# Editing a minibinder against 2-hydroxychromene-2-carboxylate isomerase

The target, 2-hydroxychromene-2-carboxylate isomerase from Pseudomonadota: MNEPVIDWYFDFISPFAYLQWHRLRHEAPQLALNPKPVLFAGLLSHWDNKGPAEITPKRSWTYAHCLWLARRYDIPMQLPAAHPFNPLPLLRLSLALGATDDVVDRLFNYVWRDGRLPSDESAWQDLLDELLVEAADINADTVKQMLHRNCEQAIEAGVFGVPTAVVGGELFWGVDATDMLLAYLADDPFFRSEAYALAHQLPAAVHRK

The starting minibinder, 65 residues long: SVKGASIFLLNIILEKIDKDPTFAEENGITKEGIEKILEAVKNDEIPDEELKKLHKALFEFVLWN

In silico complex, binder last:
């Protein structure tokens, strides 16, 4: 029986990506995700989209909402000292180690469970020592090429936000799409319905551009 | 937004300059030059078409450096 390829686009800057990561590991541990680290800031500007940090009251509400969701799903969560932060060291570290499930899990937990940032120099060095990685390996040209390619692939696939699972040509955006993704993978007949097909064809009645 | 993403990327570049004194020279940039660009973006002094070009250059620069 063939398993579908599930490309899971994410950035460690996203608390929603952290939450979906843990939901999927708990609720569907058999899934073989293909984690695809991306620099979210590039996706935002490509689609001319505002991140929640750009609107002060939305930013604060977003962190509170993420903590509420973590409590609801019994996911340990501790906010880092600052957000947004520079995610590049985490993104490059994940790719230097092959973006394996164990590596991605450890790095998500460093930030969103333990409340640590790459700028915490002693904790960061302890993490590199734990993972048996040198700083030079993180900055290798091949690692930078992998991140660049992932960003290109995400844009080509139409990924406009993180996290996004791409499977069978379909996009499932956000932690709140987790049940929809799981239903799709279980061959729910909704995805063969005319209603679903028409969603892709709905014309705009009012044009913003 | 293109403005918000550009500010974010410019601040990443400034952080890299602060951590690595040789980074700016190796890439033919200066901290003062990046700071001037950042202020111009914050103050809406860059036309939209030029801001899109700037963002694309910043995104590529950050991904490769």

Every structure and outcome here is a model's prediction, with no experiment behind it.

The site combined target helices, carrying A41 to S45, L88, R92 and K144 to C151, with loop residues such as L39, D48, E54 and N86. The binder met it mainly through its first and fourth helices. In each round, a script made one or two swaps in the incumbent, the best design so far.

## Round 1: V to T at position 62, L to F at position 63

V to T at position 62 and L to F at position 63 disfavored predicted binding. Both sat near the end of helix 4. The binder's V62 had rested against target L88, and the more polar threonine lost that contact. F63 kept the leucine's target neighbors L39, L147 and H148 and reached C151, but gave up a backbone hydrogen bond to R92. Binder F59 also lost touch with C151, perhaps displaced by the new ring.

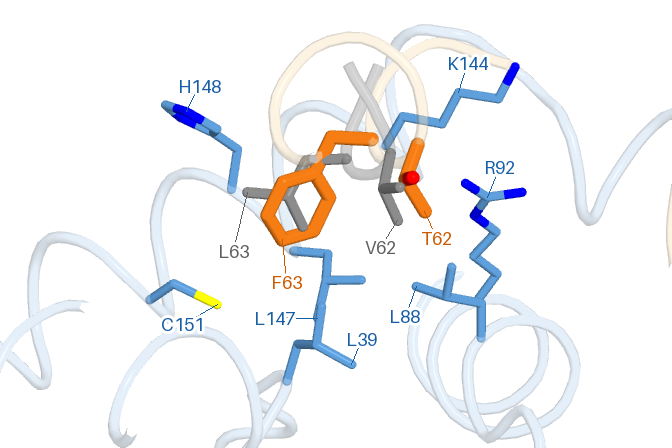
V to T at 62 and L to F at 63 near target L39, L88, R92 and H148, with old side chains gray, new ones orange and target residues blue. Only one of the repeated predictions is pictured each time, with dashes for its possible hydrogen bonds; a bond that most other predictions lack is treated as absent in the text.

## Round 2: I to N at position 12, L to Y at position 63

The binder bearing I to N at position 12 and L to Y at position 63 was predicted to stick far worse than the incumbent. In helix 1, I12 had lain against target N86 and L88. Both swaps brought polar groups into largely greasy surroundings, a possible cost, but the complex was too uncertain to read new contacts.

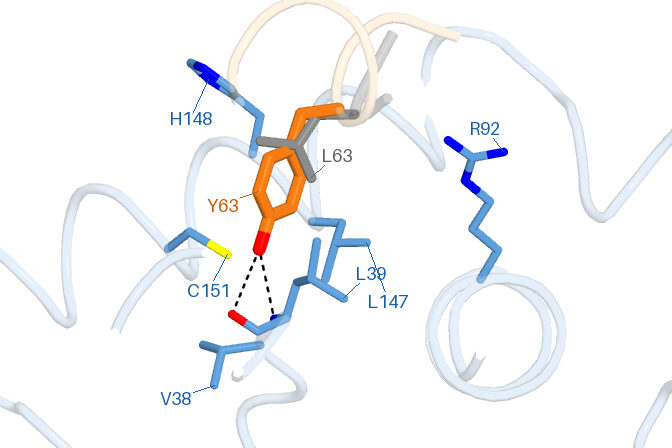
L to Y at 63, with target L39, R92, L147 and H148.

## Round 3: G to E at position 4, K to F at position 16

Given G to E at position 4 and K to F at position 16, predicted binding rose, and this design became the incumbent. The glycine had only grazed target E54. Glutamate lay against A53 and E54 and hydrogen-bonded to the E54 backbone, despite the like charges. Farther along helix 1, the lysine had lacked a steady partner, whereas F16 covered target L88, taking over from binder I12. Binder K52 also gained a salt bridge to target D48. Either swap could have supplied the benefit.

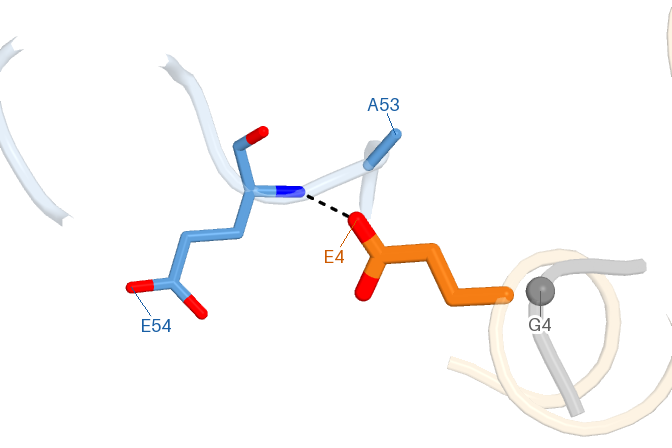
G to E at 4, beside target A53 and E54.

## Round 4: F to Y at position 59, E to Q at position 60

Once F to Y at position 59 and E to Q at position 60 were in the sequence, expected affinity was lower. In helix 4, F59 had nestled against target L39, G42 and C151, and tyrosine lost L39. Q60 preserved the glutamate's hydrogen bond to target H148. A hydroxyl may have suited that nonpolar patch poorly, though the lost charge could also have mattered.

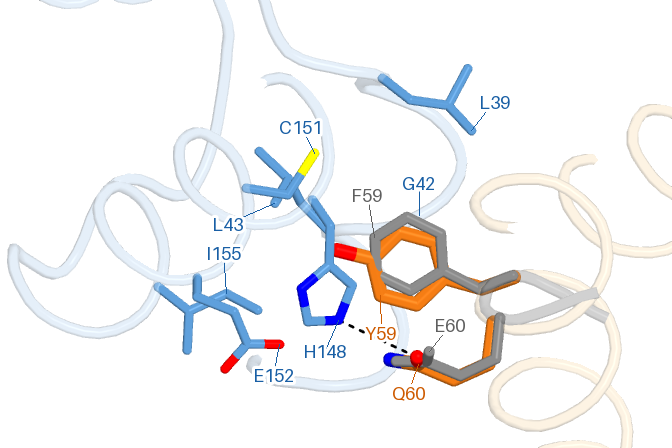
F to Y at 59 and E to Q at 60, with target L39, G42, H148 and C151.

## Round 5: E to Q at position 15

E to Q at position 15, in helix 1, disfavored modelled binding. Glutamine still hydrogen-bonded to target N86 but no longer nestled against it. A charged carboxylate may be the better partner for that asparagine's amide.

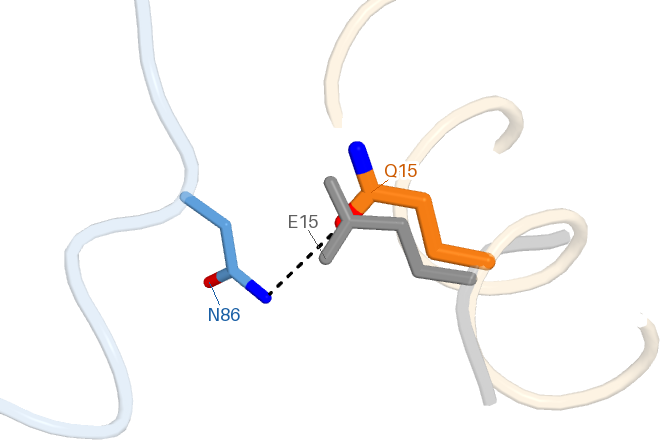
E to Q at 15, beside target N86.

## Round 6: A to V at position 5, E to D at position 60

With A to V at position 5 and E to D at position 60, the binder was predicted to hold on far less well. Valine added target S45 to the alanine's contacts with A41 and L44, yet binder V2 lost S45 and the salt bridge to target D48 disappeared. The branched side chain may have crowded helix 1. Meanwhile the shorter D60 lost the hydrogen bond to target H148.

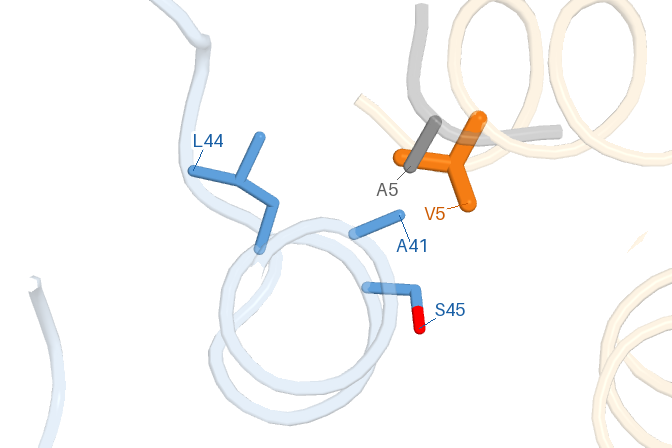
A to V at 5, with target A41, L44 and S45.

## Round 7: E to K at position 15, K to R at position 52

Computed binding dropped sharply with E to K at position 15 and K to R at position 52. Arginine maintained helix 4's salt bridge to target D48. K15, however, let go of target N86, and neighboring binder F16 came off L88. Together with round 5, this pointed toward a preference for the acid at 15.

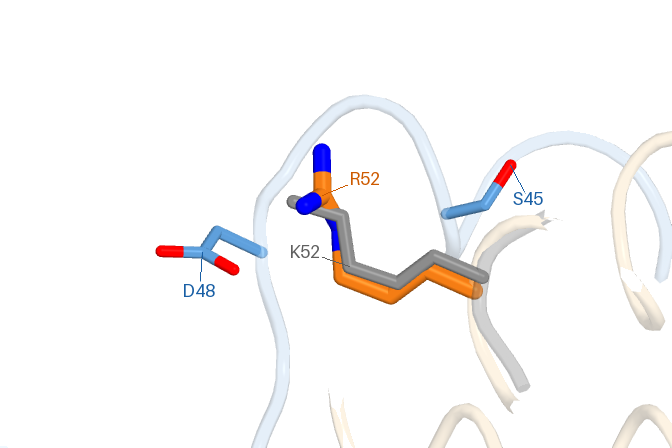
K to R at 52, with target S45 and D48.

## Round 8: V to F at position 2, L to A at position 63

After V to F at position 2 and L to A at position 63, predicted affinity was lower. V2 had touched target S45 and made a backbone hydrogen bond with N49, and phenylalanine traded both for L44. A63 kept the backbone bond to target R92 but could not reach L39, L147 or H148, probably leaving a gap.

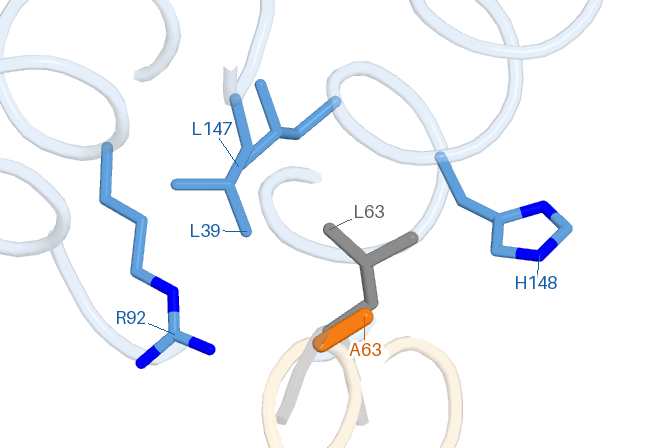
L to A at 63, with target L39, R92, L147 and H148.

## Round 9: A to G at position 5, L to A at position 58

A to G at position 5 and L to A at position 58 favored predicted binding, and both were carried forward. Glycine only brushed target A41 and L44, where alanine had sat firmly, and position 58 in helix 4 had no steady target partner before or after. The contacts did not explain the gain, although less bulk may have let the helices settle differently.

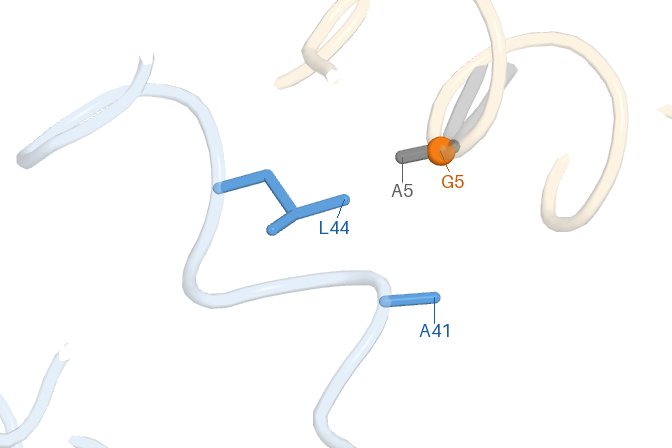
A to G at 5, beside target A41 and L44.

## Round 10: V to F at position 62, L to R at position 63

The binder carrying V to F at position 62 and L to R at position 63 was expected to stick far worse than the incumbent. Both original residues had offered backbone hydrogen bonds to target R92, and L63 had leaned on L147 and H148. No reliable arrangement emerged for the variant. Extra bulk, or a positive charge near R92, were possible causes.

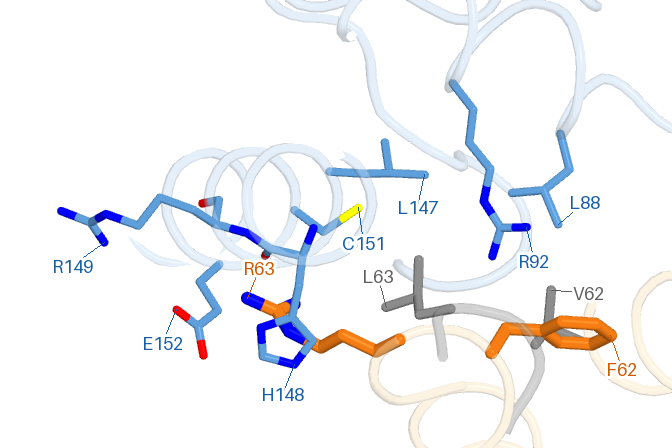
V to F at 62 and L to R at 63, overlaid on the incumbent's pose with target L88, R92, L147 and H148.

## Round 11: E to F at position 4, I to T at position 12

Given E to F at position 4 and I to T at position 12, modelled binding fell steeply. F4 touched target E54 and P84 but could not replace the glutamate's hydrogen bond to the E54 backbone. The smaller T12 only skimmed target N86, where isoleucine had rested. Removing the like-charge pairing at E54 was evidently not enough to offset these changes.

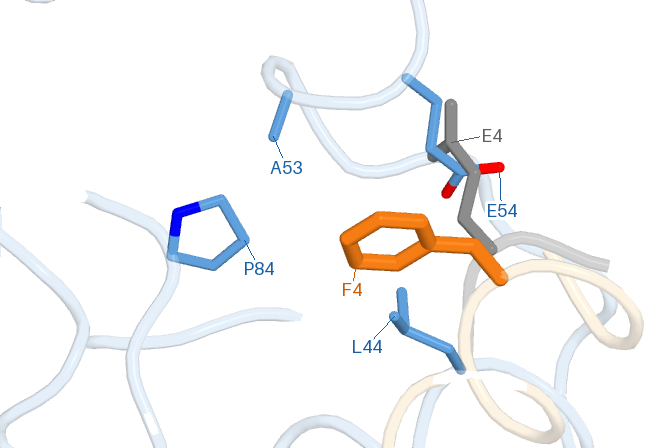
E to F at 4, with target A53, E54 and P84.

## Round 12: F to W at position 8, F to W at position 59

Once F to W at position 8 and F to W at position 59 were in place, predicted affinity was far lower. In helix 1, F8 had sat among target I13, A41, P84, F85 and P87, while F59 had lain against L39, G42 and C151. The variant could not be placed with confidence. One or both tryptophans may have been too large.

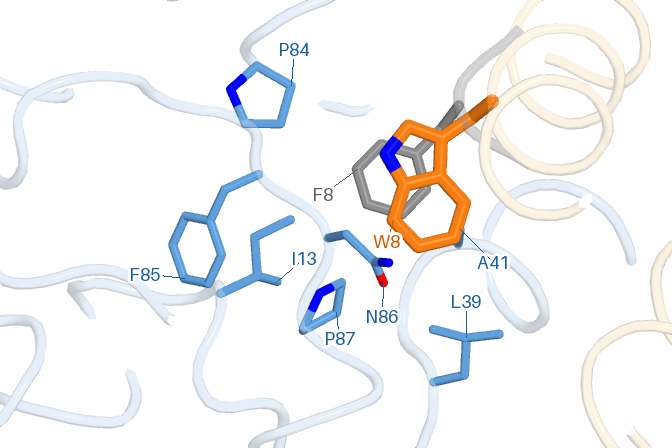
F to W at 8, with target I13, A41, P84, F85 and P87.

## Round 13: V to K at position 62

V to K at position 62 strongly disfavored predicted binding, leaving no dependable model of the complex. The valine's only steady contact had been its backbone bond to target R92, yet its side chain clearly mattered. A long, positive residue probably fit badly near target L88 and R92. Since the designs with threonine or phenylalanine here also lost, the position may want something both compact and nonpolar.

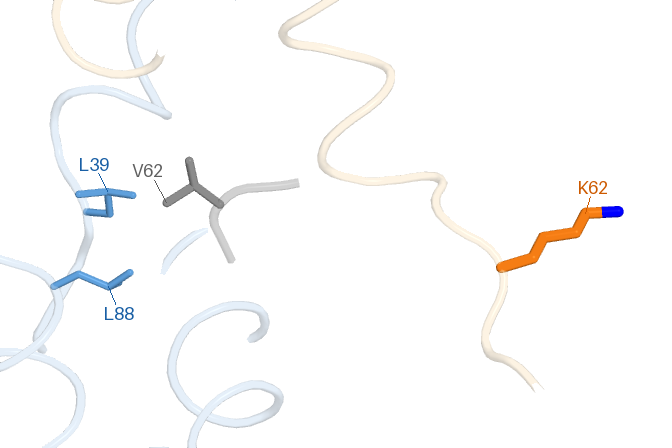
V to K at 62, overlaid on the incumbent's pose with target L39 and L88.

## Round 14: F to L at position 8

The binder with F to L at position 8 was predicted to stick better, and became the incumbent. Leucine kept target A41 but gave up I13, P84, F85 and P87, so the contacts alone did not explain the improvement. The ring may have been a tight fit, which would agree with the tryptophan result.

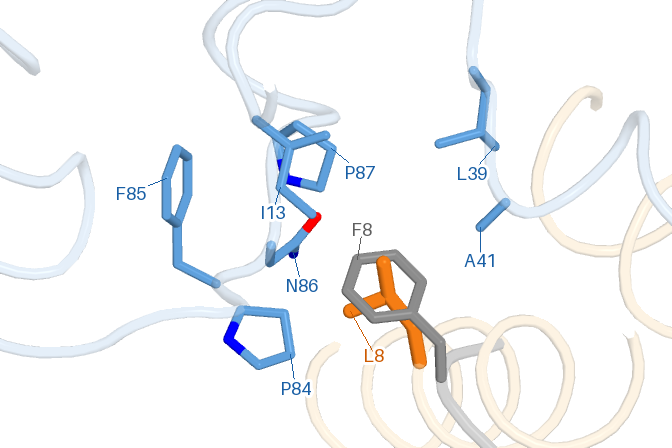
F to L at 8, with target I13, A41, P84, F85 and P87.

## Round 15: F to I at position 59, N to L at position 65

With F to I at position 59 and N to L at position 65, computed binding dropped sharply. F59 had spanned target L39, G42, L43 and C151, while isoleucine held only G42. At the binder's tail, N65 had hovered near target R92 and K144, and L65 gained a backbone hydrogen bond to K144. Losing the ring's coverage seemed the likelier cause.

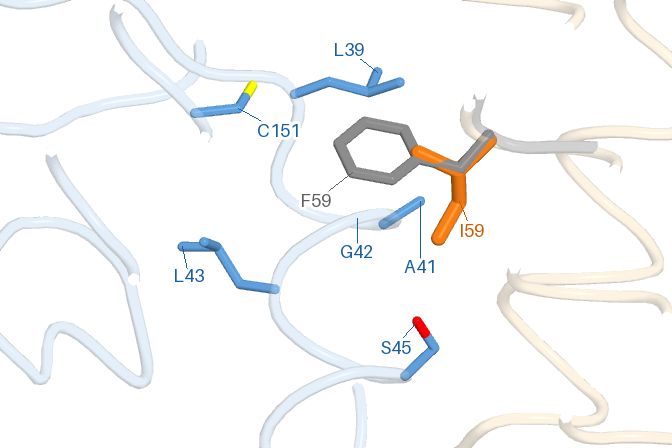
F to I at 59, with target L39, G42, L43 and C151.

## The best design

The round 14 design was best overall, with a confidently modelled interface and far better predicted binding than the start. It carried G to E at position 4, A to G at position 5, F to L at position 8, K to F at position 16 and L to A at position 58.

Its sequence: SVKEGSILLLNIILEFIDKDPTFAEENGITKEGIEKILEAVKNDEIPDEELKKLHKAAFEFVLWN

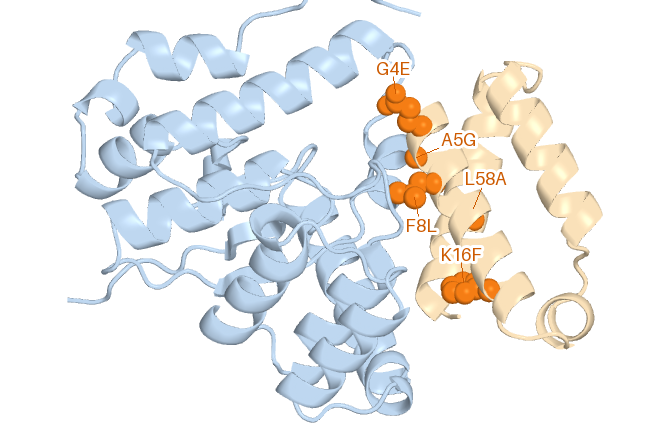
The final complex, with the target pale blue, the binder pale orange and side chains that differ from the start as orange spheres.

## What this target wants

On binder helix 4, the predictions favored phenylalanine at 59 over target L39, G42 and C151, compact valine at 62 near R92, leucine at 63 against L147 and H148, and glutamate at 60 reaching H148. Binder K52 paired with target D48, while H55 bonded to S45 and W64 covered K144, Q145 and H148, though the last two were never varied.

On helix 1, they favored glutamate at 4 for the target's E54 backbone, minimal bulk at 5 and leucine at 8 beside A41, isoleucine at 12 and glutamate at 15 against N86, and phenylalanine at 16 on L88. Only the preferences at 8, 15 and 62 were tested by single swaps, so the rest are more tentative.

The predictions argued against positive charge at binder positions 15, 62 and 63, polar replacements at 12, and larger rings at 8 and 59. They rewarded side chains sized to their patch, even when that meant touching less of the target.